User: A small binder has to grip a site made of greasy strand and helix surfaces, exposed backbone and scattered charges. Which side chains suit such a mixture? The target is a Toprim domain-containing protein from Sphingomonadaceae.

Target sequence: MLASFEPALLVAMRKAGAIAAIQRIFLDPSTADYTEKRVLGQAIGAAWTNGPPGKTIGICEGFETAAAYTSLTGIQAWATMGAKRFHQVDIPASVETVILLADNDAEGRRARERAAETYRRPGLAIETEWPPFRMNDWAQLLKR

Starting minibinder: EREVVFVYPPGSRVSPREIRRRTKEVVKENLLPGENILVEFYRNPDGGWTLRFIILPSDEVRR

Reply: Each swap alters the binder and is judged against the template, the best design so far. All structures and binding outcomes here are predicted from modelled complexes, not measured.

User: Binder R62, in the second helix, has no steady target contact. Does R62I retain, exceed or fall short of the starting binding?

Reply: It retains it, by prediction, so the template stays. The variant's placement is uncertain, leaving no contacts to interpret.

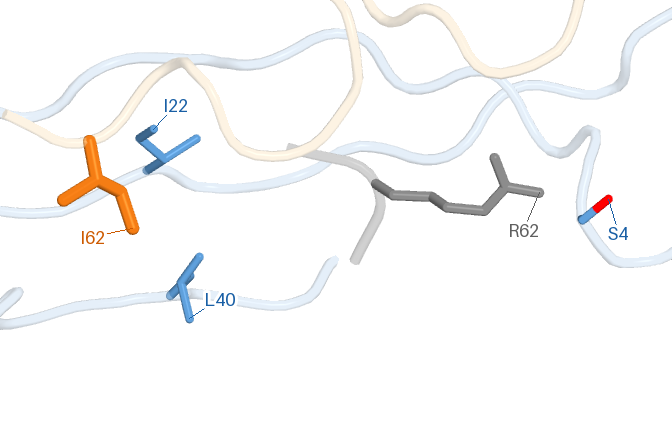
R62I laid onto the earlier pose near target S4, I22 and L40, with the old side chain gray, the new one orange and target residues blue. Here and below, any dashes link polar atoms that lie close in one sampled model; the text goes by what most predictions agree on, which may be fewer bonds.

User: T23, in the first helix, grazes target L9 and L27. Does T23V improve binding?

Reply: Yes, predicted binding improves greatly, and this becomes the template. V23 packs against target L9, although binder S15 loses target L142. Replacing a hydroxyl with a methyl keeps the branched shape and probably suits the greasy leucine better.

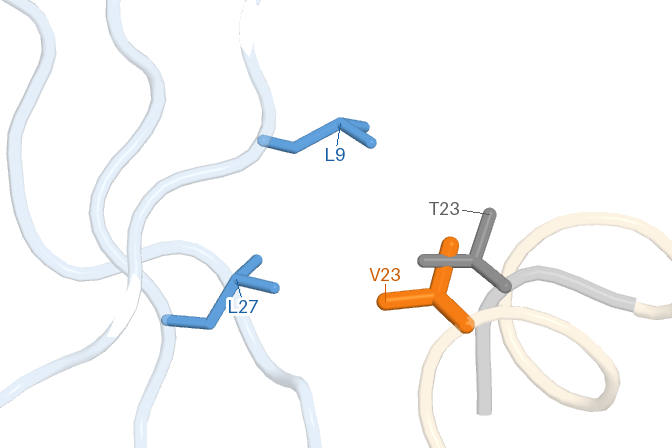
T23V with target L9 and L27.

User: E35, in the second strand, brushes target P7. Does E35L disrupt association?

Reply: Yes, predicted association weakens. Leucine only skims target P7 and A8, so it may give up a water-friendly charge while burying little.

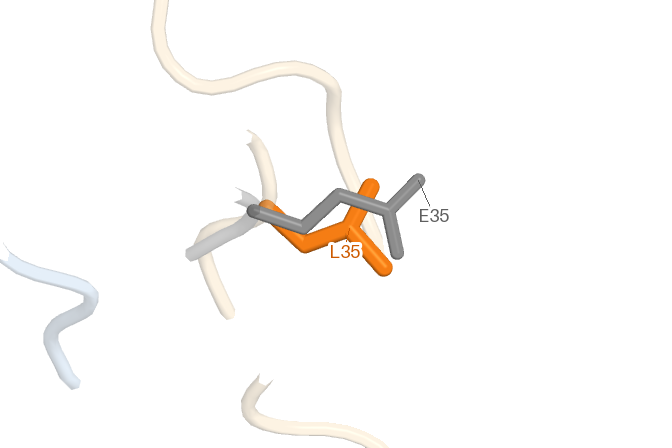
E35L, with no target residue close enough to draw.

User: K24, in the first helix, rests on target A32. How does K24V compare with the template?

Reply: It falls short in the prediction. Valine still meets A32, and binder S15 and L38 gain target L142 and A12, so the contacts don't explain the decline. Valine's poorer fit to helices may contribute.

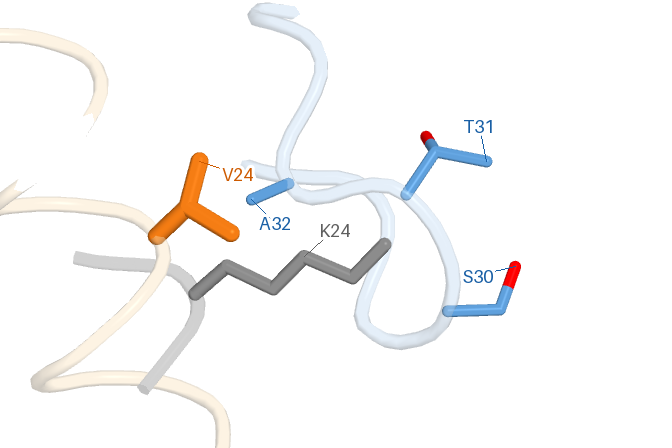
K24V with target S30, T31 and A32.

User: W49, in the third strand, covers target N50, A67, T70 and S71. Is binding better with W49R?

Reply: No, modelled binding declines. Arginine keeps T70 and S71 and hydrogen-bonds to the T70 backbone, but loses N50 and A67. That bond apparently cannot replace a broad aromatic face.

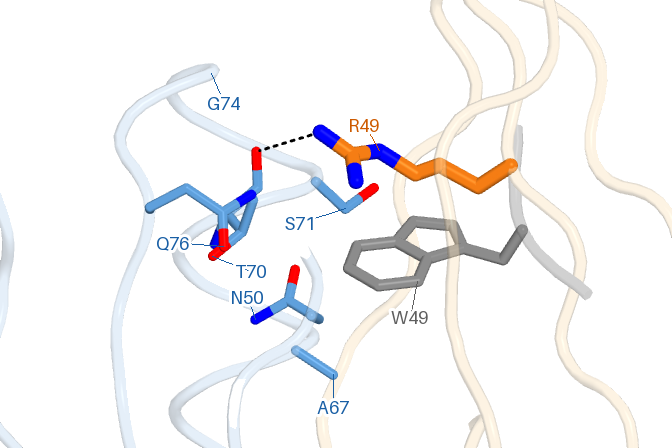
W49R with target N50, A67, T70 and S71.

User: Back at E35, with its light touch on target P7, does E35V disrupt association?

Reply: Yes, severely in the prediction, and no reliable bound arrangement emerges. Valine usually suits strands, so that preference seems insufficient here.

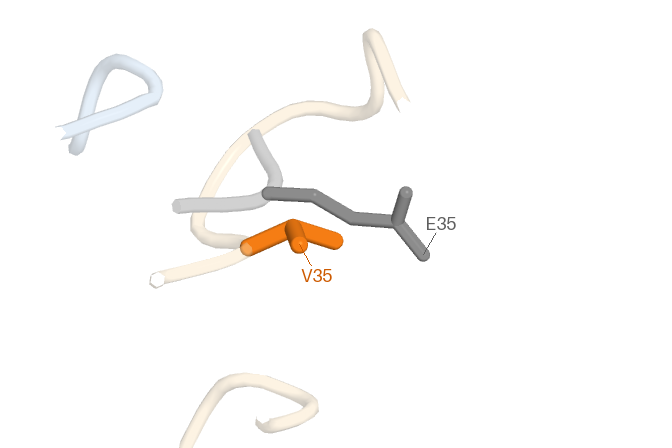
E35V, with no target residue within drawing range.

User: Does E35D, at that same spot by target P7, match, beat or trail the template?

Reply: It is predicted to trail far behind, again with uncertain placement. Aspartate keeps the charge, so charge alone cannot explain the three losses. Glutamate's length and polarity may matter together, though its sparse contacts don't show how.

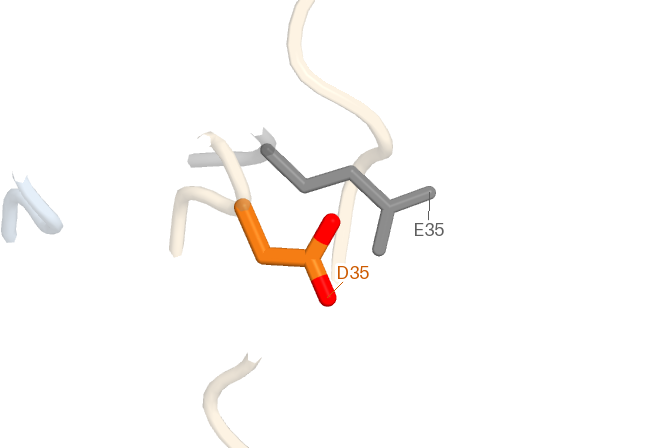
E35D, with no target residue near enough to show.

User: L38, in the second strand, lies against target L10. Does L38I improve binding?

Reply: No, predicted binding drops sharply, and the model cannot place the binder with confidence. Isoleucine is equally greasy but branches nearer the backbone, so shape probably matters here.

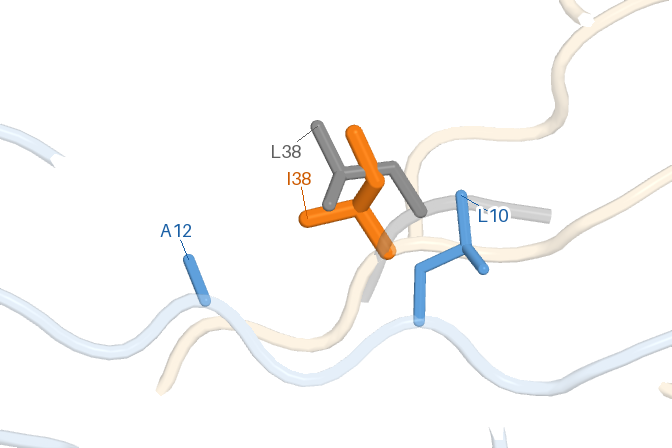
L38I with target L10 and A12.

User: R43, further along that strand, touches target T70 and hydrogen-bonds to its backbone. Does R43E disrupt association?

Reply: Yes, computed association suffers. Glutamate holds no steady contact, though binder R20 gains target L142. A carboxylate cannot donate a hydrogen bond to a backbone carbonyl, which likely explains the loss.

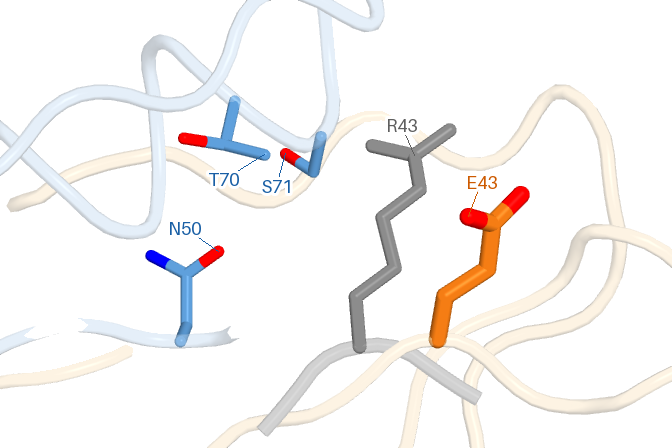
R43E with target N50, T70 and S71.

User: R20, in the first helix, has no lasting target contact in this template. Where does R20F stand?

Reply: Far short of the template in predicted binding, with no dependable pose. Contacts offer no explanation, but the position may need a flexible, polar side chain.

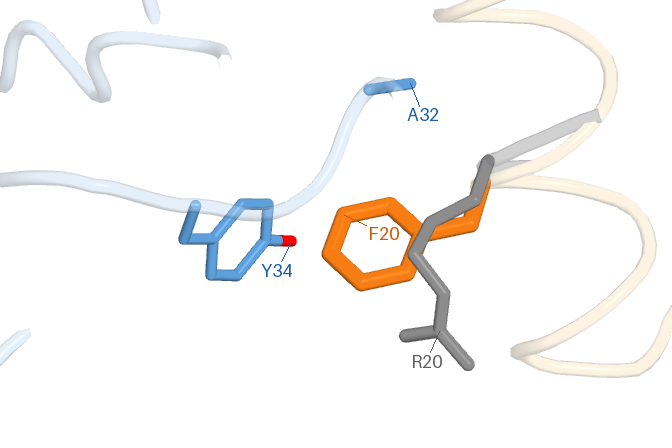
R20F laid onto the earlier pose, with target A32 and Y34.

User: V27, in the same helix, just reaches target L27. Does V27F bind better?

Reply: Yes, predicted binding improves, and V27F joins T23V in the template. The ring packs against target P7, L27, P29 and A32, while binder I19 gains target F63. Phenylalanine seems to fill a nonpolar space that valine leaves open.

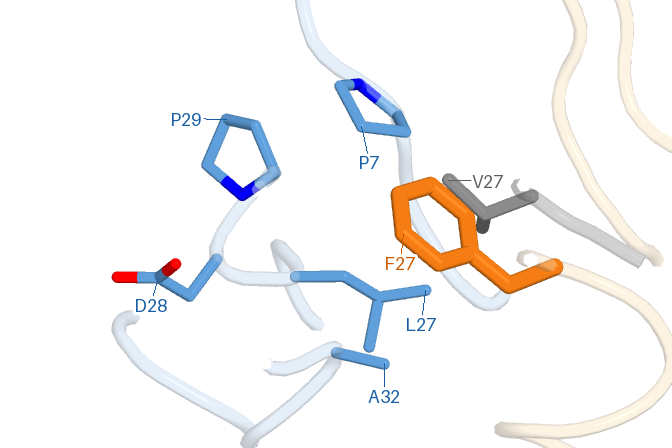
V27F with target P7, L27, P29 and A32.

User: In this template, R20 leans on target Y34 and forms a salt bridge with target E64. Does R20I disrupt association?

Reply: Yes, predicted association is much weaker, and the pose is unsettled. Isoleucine cannot form that bridge. Both hydrophobic replacements fare badly, suggesting that arginine's reach and charge matter.

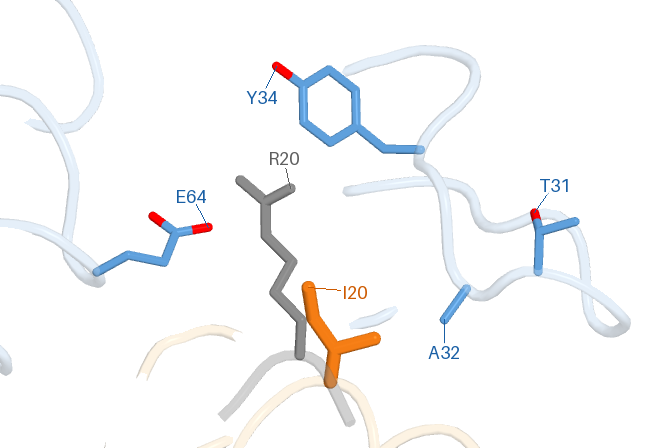
R20I with target T31, A32, Y34 and E64.

User: I37, in the second strand, packs on target L9 and makes backbone hydrogen bonds with target A8 and L10. Does I37P retain, exceed or fall short of the template's binding?

Reply: It exceeds it in the prediction and is carried forward. Proline, lacking an amide hydrogen, keeps the L10 bond but loses the A8 bond, along with the L9 packing. Binder F27 shifts from target P29 and A32 to A8 and L9, and binder L38 gains target A12. This repacking, perhaps with a stiffer backbone, may outweigh the losses.

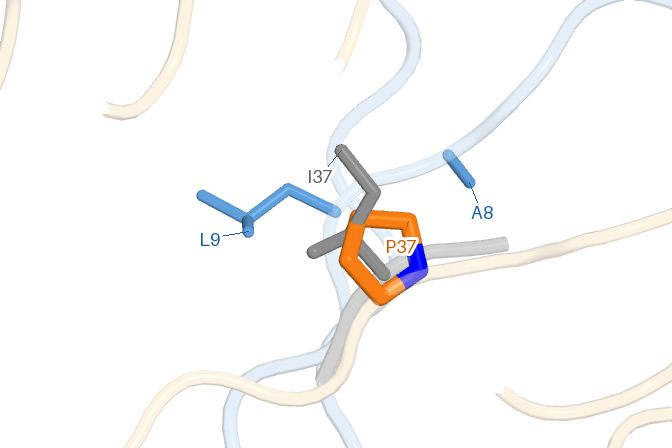
I37P with target A8 and L9.

User: K28, in the first helix, touches target A32. Does K28F improve binding?

Reply: No, predicted binding is on a par, so lysine stays. The ring meets target S30, T31 and A32. Binder R20 bonds to the A32 backbone and binder P37 reaches target L9, while binder F27 trades target A8 and L9 for P29. The gains and losses may cancel.

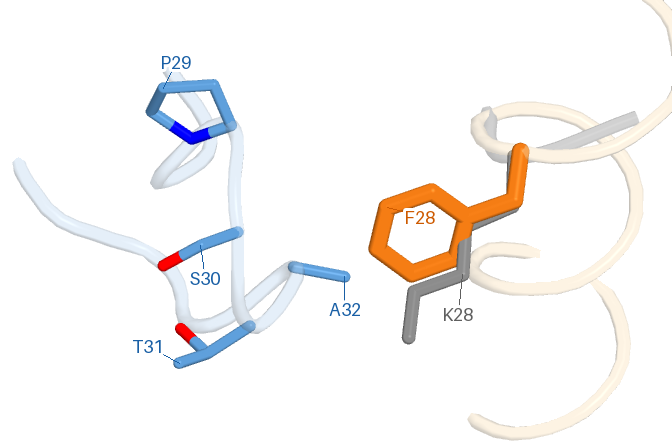
K28F with target P29, S30, T31 and A32.

User: S12, in a loop, makes no consistent target contact. Does S12A disrupt association?

Reply: No, modelled association is essentially unaffected, and the template stands. Alanine also stays clear of the target, so the hydroxyl appears dispensable.

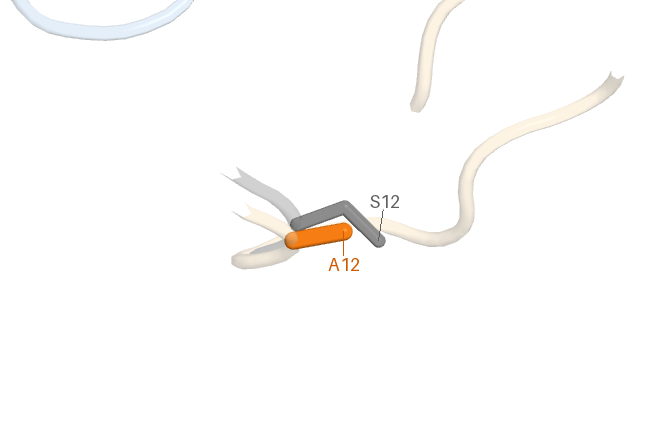
S12A, with no target residue close enough to draw.

User: V14, in that loop, sits against target S71. How does V14I compare?

Reply: It retains the predicted binding and is not adopted. Isoleucine still meets S71, while binder I19 and P37 gain target A67 and L9. The extra carbon probably buries little beside a small polar residue.

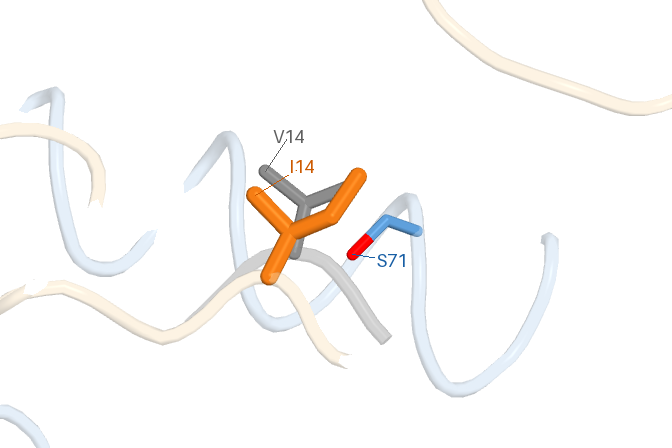
V14I with target S71.

User: Its neighbor S15 glances off target A68. Is binding improved by S15T?

Reply: No, computed binding is level, so serine stays. Threonine touches A68 just as lightly, and its methyl seems to add little.

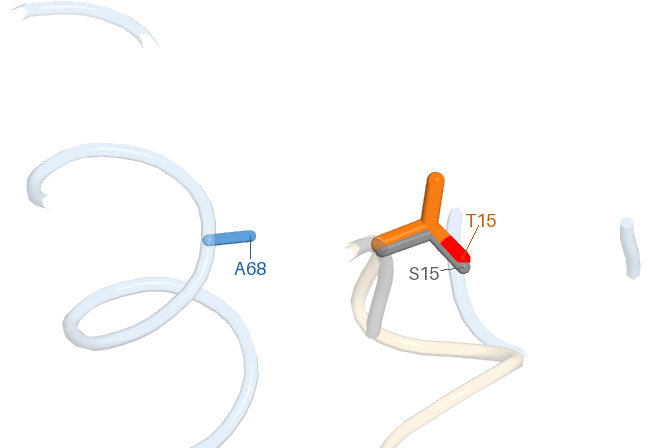
S15T with target A68.

User: I19, in the first helix, presses on target F63 and E64. Does I19V disrupt association?

Reply: No, predicted association is about the same, and the template is unchanged. Valine keeps both contacts, suggesting that the smaller branched side chain suffices.

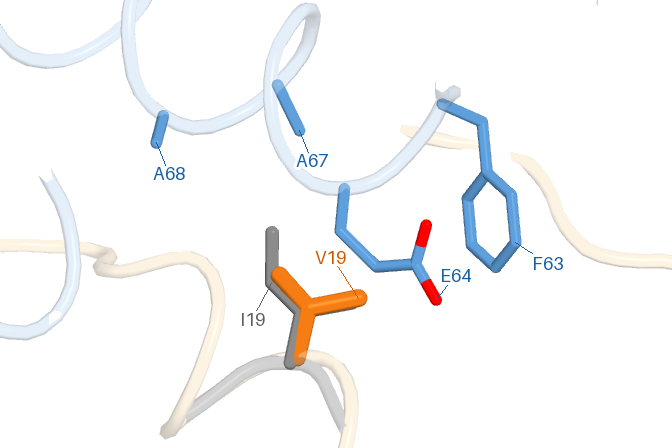
I19V with target F63, E64, A67 and A68.

User: Which design is best overall?

Reply: T23V+V27F+I37P, which has a confidently modelled interface and is predicted to bind far better than the start.

Final sequence: EREVVFVYPPGSRVSPREIRRRVKEVFKENLLPGENPLVEFYRNPDGGWTLRFIILPSDEVRR

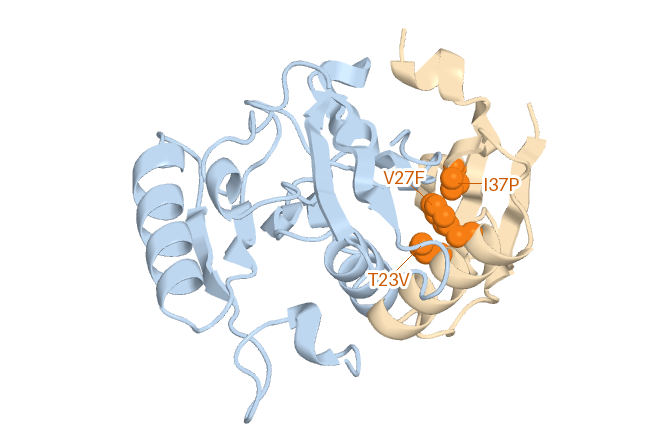
The final complex, with the target pale blue, the binder pale orange and the changed side chains as orange spheres.

User: What does this target want from a binder?

Reply: The predictions favor nonpolar packing around target L9, with valine at binder position 23 and an aromatic ring at 27. Alongside, binder N36, P37 and V39 hydrogen-bond to the target backbone at A8 and L10, and position 38 prefers leucine to isoleucine. On the target's helical face, binder F41 and W49 supply broad rings near S71, while a branched hydrophobic residue at 19 meets F63.

The predictions also favor keeping the binder's long charged residues: R20 for target E64, K24 near target A32 and D33, and R43 and E35, although neither has a steady contact in the final model. They disfavor hydrophobic swaps at 20, 24 and 35, a shorter acid at 35, charge reversal at 43 and arginine at 49. The swaps tried at 12, 14, 15, 19, 28 and 62 make little predicted difference.